# Fitting an Antibody to a Lysine-Studded Helical Surface

The target was a phage-related protein from Bacteria candidate phyla. The site studied on it poses a mixed chemical problem: helices and a nearby loop offer nonpolar side chains, but lysines stand among them. A binder must cover the greasy parts without leaving charges badly matched.

Target sequence: MAWNIYFFQTARGEKVVKEFIKNLEGKTIGKISHNLDLLKIHGPFLGMPYSKKLTKEISELRIRGREEIRILYTFSKNSIYLLHAFKKKTQKTPKKEIKIAEERKNILDTI

Starting antibody, heavy chain (HC) and light chain (LC): VH: EVQLQQSGPELVKPGASVKVSCKASGYDFTDSLIYWVKQSHGKSLEWIGYILPKTGRTSYNQKFKGKATLTVDKSSSTAFMHLNSLTSEDSAVYYCARLGPNTNSAMDYWGQGTSVTVSS VL: DIVLTQSPASLAVSLGQRATISCKASQSVDFEGEPFANWYQQKPGQPPKLLIYANSNRASAIPARFSGSGSGTDFTLNIHPVQEEDAATYYCQQNRNLMVTFGGGTKLEIK

Residues are numbered sequentially along each chain. On the target, I29, L36, L38 and I41 supply nonpolar surface, K18, K22 and K27 supply positive charge, D37 supplies a negative one, and F45 to Y50 form the loop. All structures here are models, and whether each swap helped or hurt binding was likewise computed, never tested at the bench.

## 1. HC position 50; LC positions 34 and 97

The first step combined Y to S at position 50 of HC with E to G at 34 and N to F at 97 of LC. Set against the target, this variant was predicted to be a large regression from the parent sequence. In the parent, HC Y50 (CDR-H2) packed on target H42 and hydrogen-bonded to it, LC E34 (CDR-L1) lay against G26 and I29, and LC N97 (CDR-L3) hydrogen-bonded to D37 and K40. The variant gave no reliable pose, so its new contacts cannot be read. Losing tyrosine's aromatic ring may have contributed, but the three swaps cannot be separated. The parent stayed as it was.

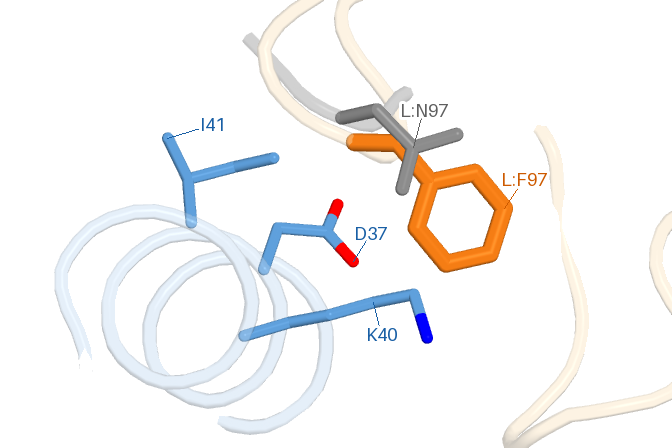
LC N to F at position 97, with the old side chain in gray, the new one in orange, and target residues D37, K40 and I41 in blue. Only one of the repeated predictions is pictured each time, with dashes for its possible hydrogen bonds; the discussion ignores those that don't recur across predictions.

## 2. HC positions 54 and 104; LC position 34

This step joined K to S at position 54 and N to F at 104 of HC with E to I at 34 of LC. Together they appeared strongly beneficial to predicted binding, and all three were carried forward. HC N104 (CDR-H3) had touched target H34; F104 packed instead on G26, K27 and G30. LC I34 kept E34's contacts with G26 and I29, now without a negative charge. HC S54 (CDR-H2) stayed at the edge of the loop, near M48 and P49. Added nonpolar surface is a plausible reason for the gain, though no single swap can claim it.

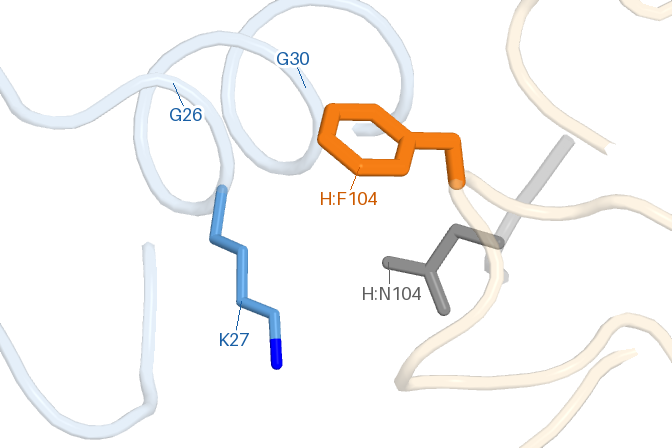
HC N to F at position 104, with the old binder laid onto the new pose and target residues G26, K27 and G30 shown.

## 3. LC position 99

Here M to Q was made alone at position 99 of LC, in CDR-L3. The effect on predicted binding was strongly negative, and the swap was dropped. Neither M99 nor Q99 held a steady contact with the target. Elsewhere, HC D31 even gained a salt bridge with target R64, while HC L33 lost its packing on H34. These contacts do not explain so large a drop. Methionine may matter inside the antibody itself, but that is only a guess.

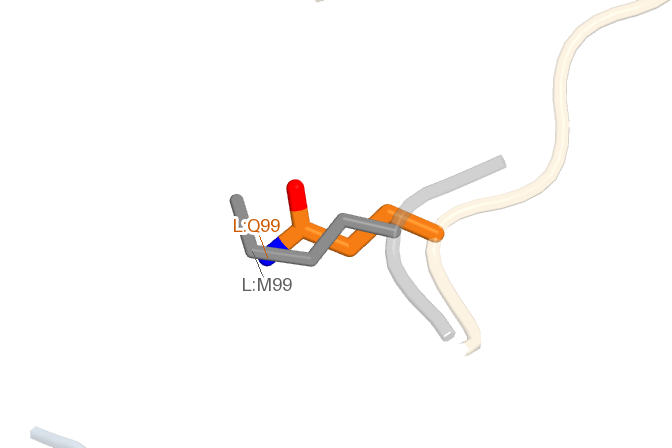
LC M to Q at position 99, where no target residue lies close enough to be drawn.

## 4. HC position 59; LC position 31

Step four paired S to G at position 59 of HC with F to K at 31 of LC. With both in the sequence, affinity was expected to be much lower, so neither was kept. LC F31 (CDR-L1) had packed on target I29 and S33, whereas HC S59 (CDR-H2) only grazed I41 and H42. No dependable pose emerged for the variant. A charged lysine is probably a poor replacement for phenylalanine beside isoleucine, although the glycine swap came with it.

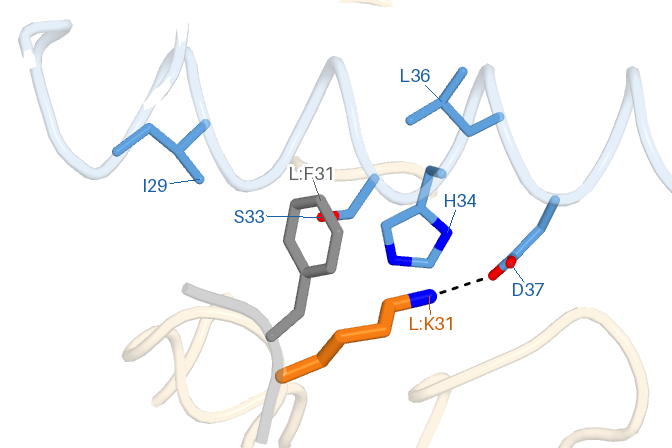
LC F to K at position 31, with target residues I29, S33, H34, L36 and D37.

## 5. LC position 32

The only swap was E to F at position 32 of LC, in CDR-L1. Predicted engagement of the target intensified, and F32 joined the parent sequence. E32 had packed on I29 alone. F32 reached F7, K18, I21, K22 and I29, and HC D31 regained its salt bridge with R64. Phenylalanine probably suits this spot because it is large and nonpolar, able to lie against the greasy residues and the carbon chains of the lysines.

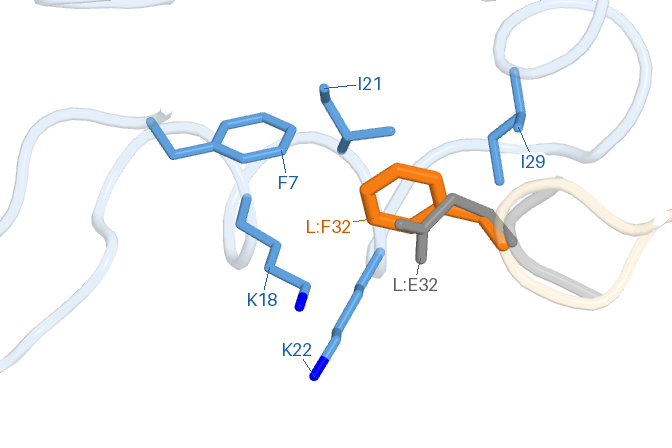
LC E to F at position 32, with target residues F7, K18, I21, K22 and I29.

## 6. HC position 54

This step changed S to R at position 54 of HC, in CDR-H2. It was likely a setback by prediction, and serine stayed. S54 had sat lightly near M48, P49 and Y50; R54 packed on P49. LC L98 also gained contact with I41, while HC D31 lost its salt bridge with R64. These mixed changes do not settle the cause. The loop simply seemed to gain little from a large, charged side chain here.

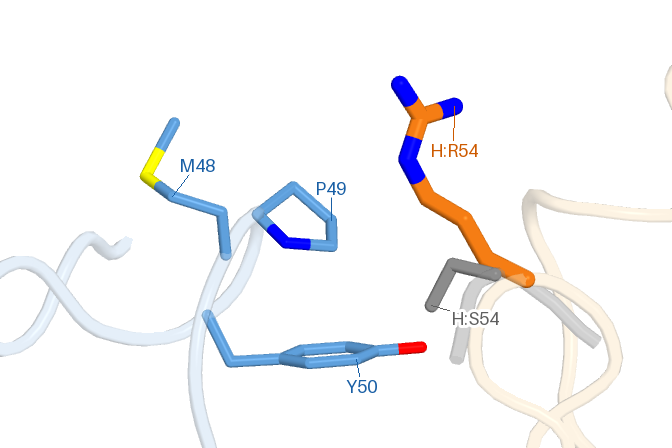
HC S to R at position 54, with target residues M48, P49 and Y50.

## 7. HC positions 57 and 105

Two HC swaps came together: R to L at position 57 and S to K at 105. Against the target, the pair was a predicted improvement on the parent sequence, and both were carried forward. R57 (CDR-H2) had packed on F45 only; L57 covered H42, F45 and L46. S105 (CDR-H3) had hydrogen-bonded to H34; K105 packed on H34, hydrogen-bonded to S33 and formed a salt bridge with D37. The D31 salt bridge with R64 disappeared, evidently without outweighing the gain. Nonpolar contact at the loop and opposite charges at D37 both offer sensible reasons, but their shares are unknown.

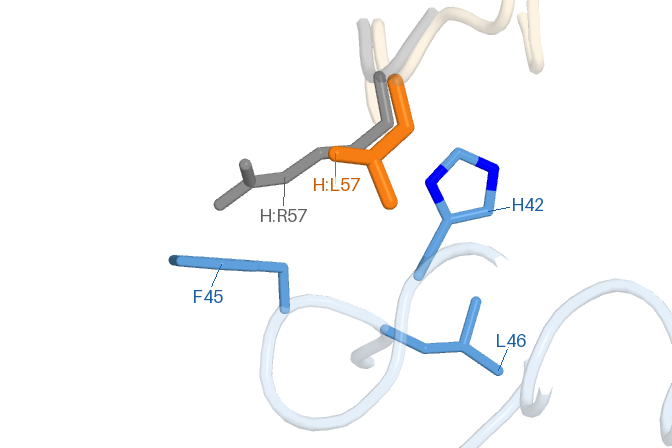
HC R to L at position 57, with target residues H42, F45 and L46.

## 8. HC position 52; LC position 32

Step eight set L to K at position 52 of HC beside F to Y at 32 of LC. The combination appeared severely detrimental to predicted binding and was discarded. HC L52 (CDR-H2) had packed on L38 and Y50. K52's side chain hydrogen-bonded to the backbone of L46 and M48, but its contact with L38 was gone. LC Y32 hydrogen-bonded to the backbone of K18 and lost F7. New hydrogen bonds evidently did not compensate, perhaps because polar groups had entered nonpolar surroundings.

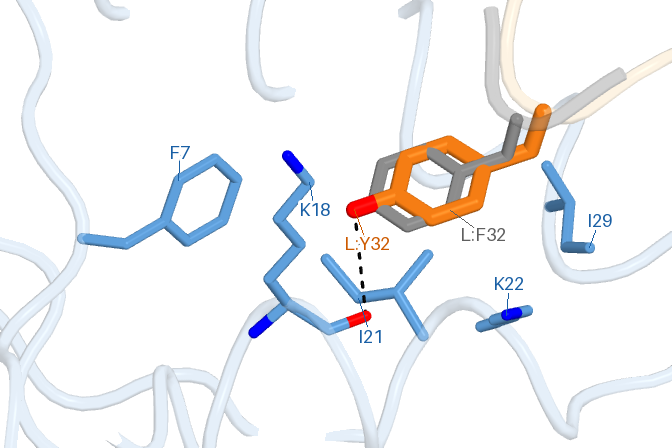
LC F to Y at position 32, with target residues F7, K18, I21, K22 and I29.

## 9. HC positions 33, 50 and 59

Three HC swaps were combined: L to V at position 33, Y to R at 50 and S to T at 59. Their joint effect on predicted binding was strongly negative, and the parent was retained. V33 (CDR-H1) lost L33's contact with L38. Y50 had packed on L38, I41 and H42 and hydrogen-bonded to H42; R50 only brushed I41. L57 also lost F45 and L46, while T59 changed little. Putting a positive charge where an aromatic ring had been may have hurt, though the trio hides each swap's share.

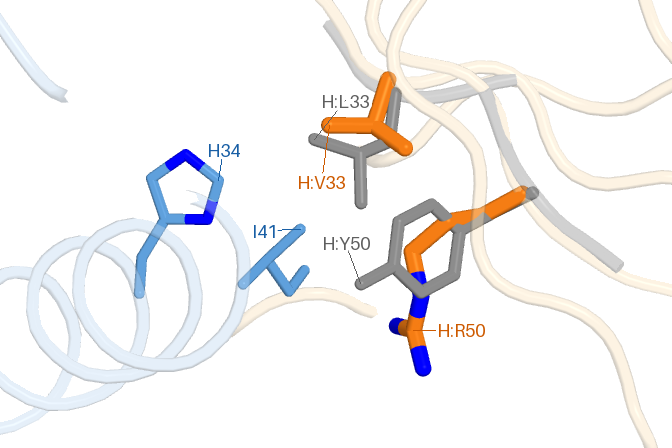
HC Y to R at position 50 and L to V at position 33, with the old binder laid onto the new pose and target residues H34 and I41 shown.

## 10. HC positions 99 and 104

This step put L to K at position 99 of HC together with F to I at 104, both in CDR-H3. Once they were in the sequence, affinity was predicted to be lower, and neither was kept. F104 had packed on G26, K27 and G30; I104 held only K27. K99, like L99, hardly met H34. LC F31 also lost I32 and L36. Isoleucine is smaller than phenylalanine and lacks its ring, which may explain the thinner coverage, but the new lysine could share the blame.

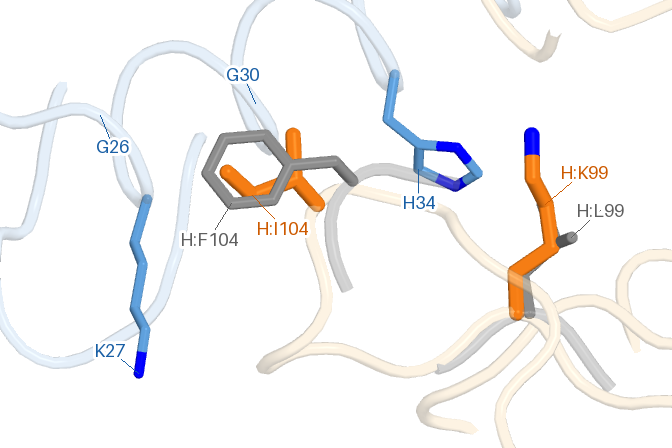
HC F to I at position 104 and L to K at position 99, with target residues G26, K27, G30 and H34.

## 11. HC position 59; LC position 32

Two tryptophans were introduced: S to W at position 59 of HC and F to W at 32 of LC. Predicted engagement of the target waned, so both were set aside. W59 gained packing on I41, and W32 kept every contact of F32. Neighboring LC F31, however, lost I29, I32 and L36. Tryptophan's extra bulk may have disturbed that neighbor, though the pairing leaves this unproven.

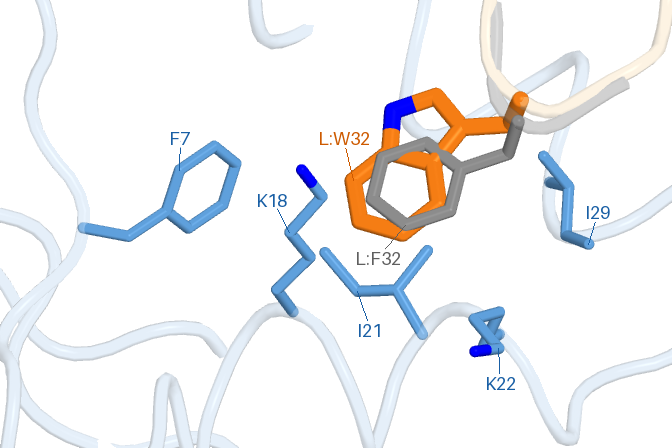
LC F to W at position 32, with target residues F7, K18, I21, K22 and I29.

## 12. HC position 105; LC position 98

K to L at position 105 of HC was joined by L to A at 98 of LC. The pair was likely a setback, according to the prediction, and was not adopted. L105 still packed on H34 but lost the hydrogen bond to S33 and the salt bridge with D37. LC L98 (CDR-L3) had packed on D37, L38 and I41; A98 kept only a backbone hydrogen bond to D37. LC R96 lost its salt bridge with D37 too. Less charge pairing and less nonpolar surface both fit the result.

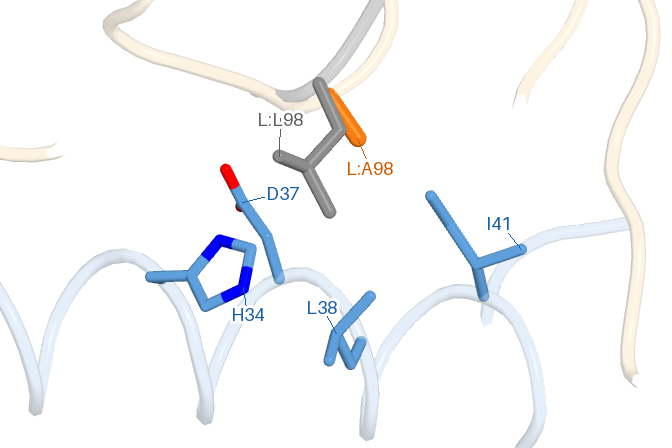
LC L to A at position 98, with target residues H34, D37, L38 and I41.

## 13. HC position 54; LC positions 36 and 97

This step made S to D at position 54 of HC, with F to D at 36 and N to G at 97 of LC. Against the target, the triple variant was a predicted regression from the parent sequence, which remained unchanged. D54 packed on P49, as S54 had. LC F36 (CDR-L1) had packed on G30 and S33, but D36 held no steady contact. G97 gained a backbone hydrogen bond to D37, while R96 lost its bonds to S33 and D37. Replacing a large aromatic side chain with a small charged one is a likely contributor, not an isolated cause.

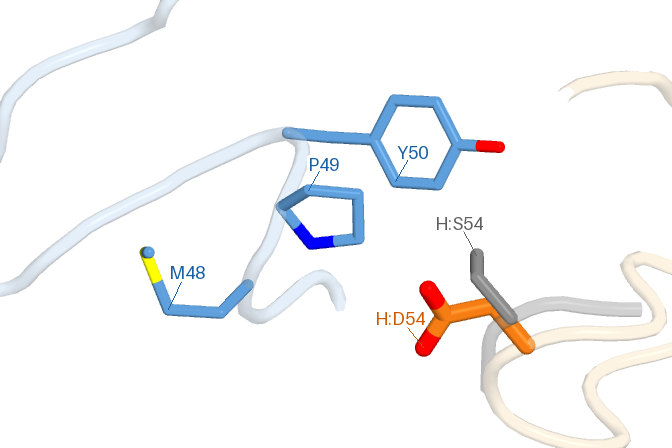
HC S to D at position 54, with target residues M48, P49 and Y50.

## 14. HC position 50

Y to H was tried alone at position 50 of HC. It appeared inconsequential for predicted binding, and the parent kept its tyrosine. H50 barely reached I41, giving up Y50's packing on L38 and H42 and its hydrogen bond. HC L33 lost L38, and L57 lost F45. Those losses would suggest a drop in predicted affinity, so the contacts do not explain the neutral result.

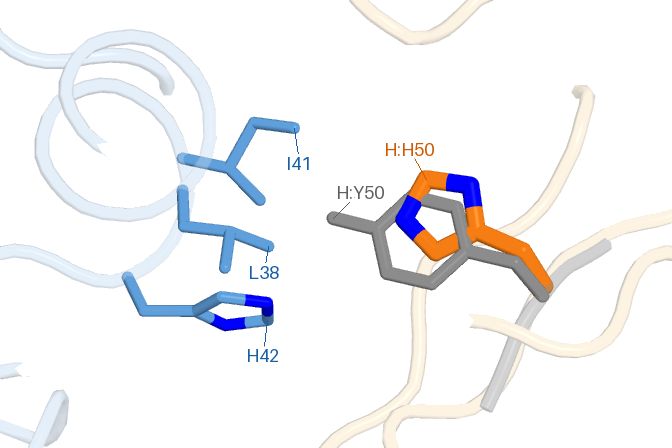
HC Y to H at position 50, with target residues L38, I41 and H42.

## 15. HC position 52; LC positions 32 and 98

This step united L to A at position 52 of HC with F to E at 32 and L to G at 98 of LC. The effect on predicted binding was strongly negative, and none of the three was retained. A52 kept Y50 but lost L38. E32 formed a salt bridge with K18, yet lost F7, I21 and K22. G98 had only a backbone hydrogen bond to D37 in place of L98's packing. The shared loss of nonpolar surface is a reasonable explanation, with no way to rank the swaps.

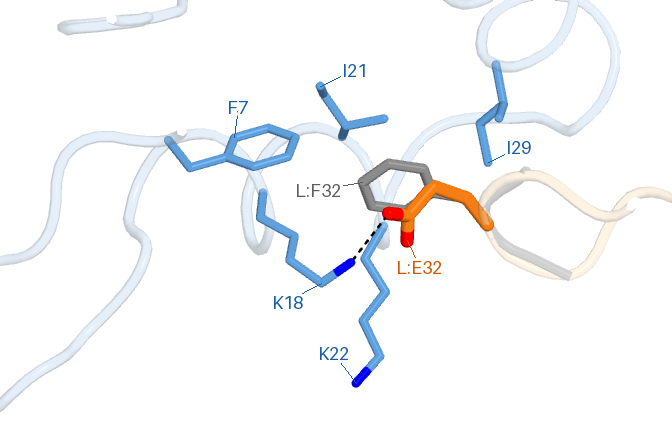
LC F to E at position 32, with target residues F7, K18, I21, K22 and I29.

## The resulting design

The best design overall was the parent left by step seven, predicted to be far better than the starting antibody. It carries S54, L57, F104 and K105 in HC, and F32 and I34 in LC.

Final antibody, HC and LC: VH: EVQLQQSGPELVKPGASVKVSCKASGYDFTDSLIYWVKQSHGKSLEWIGYILPSTGLTSYNQKFKGKATLTVDKSSSTAFMHLNSLTSEDSAVYYCARLGPNTFKAMDYWGQGTSVTVSS VL: DIVLTQSPASLAVSLGQRATISCKASQSVDFFGIPFANWYQQKPGQPPKLLIYANSNRASAIPARFSGSGSGTDFTLNIHPVQEEDAATYYCQQNRNLMVTFGGGTKLEIK

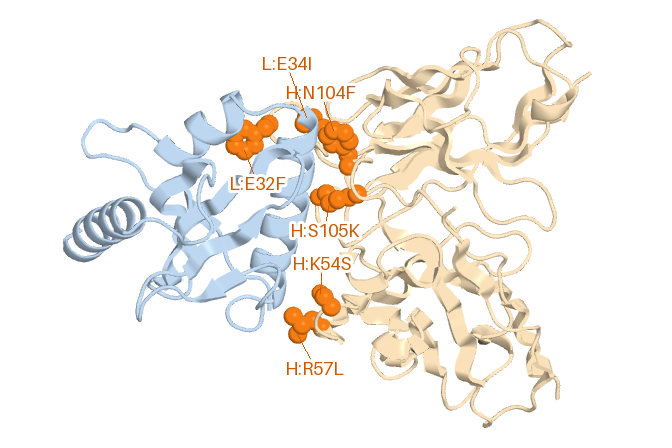
The whole final complex, with the target in pale blue, the binder in pale orange, and the side chains that differ from the start as orange spheres.

## What this target wants from a binder

The predictions favor broad nonpolar coverage with a few well-placed charges. The clearest lesson is at LC 32, where phenylalanine alone was predicted to improve on glutamate; tyrosine, tryptophan and a return to glutamate all appeared in combinations that were predicted to be weaker. Around it, the predictions favor aromatic side chains at LC 31 and 36 and isoleucine at LC 34, though those positions were only tested alongside others.

At the helix and loop, leucine seems to suit HC 52, HC 57 and LC 98, and phenylalanine suits HC 104, again with shared credit. Lysine at HC 105 and arginine at LC 96 can pair with target D37. HC 50 looks more tolerant: histidine matched tyrosine in the predictions, while serine and arginine appeared only in losing combinations.

The predictions advise against arginine at HC 54, where small serine did better, and against glutamine at LC 99, even though that residue does not touch the target. More broadly, they caution against trading nonpolar surface for new polar bonds, and against assuming that a longer list of contacts always brings higher predicted affinity.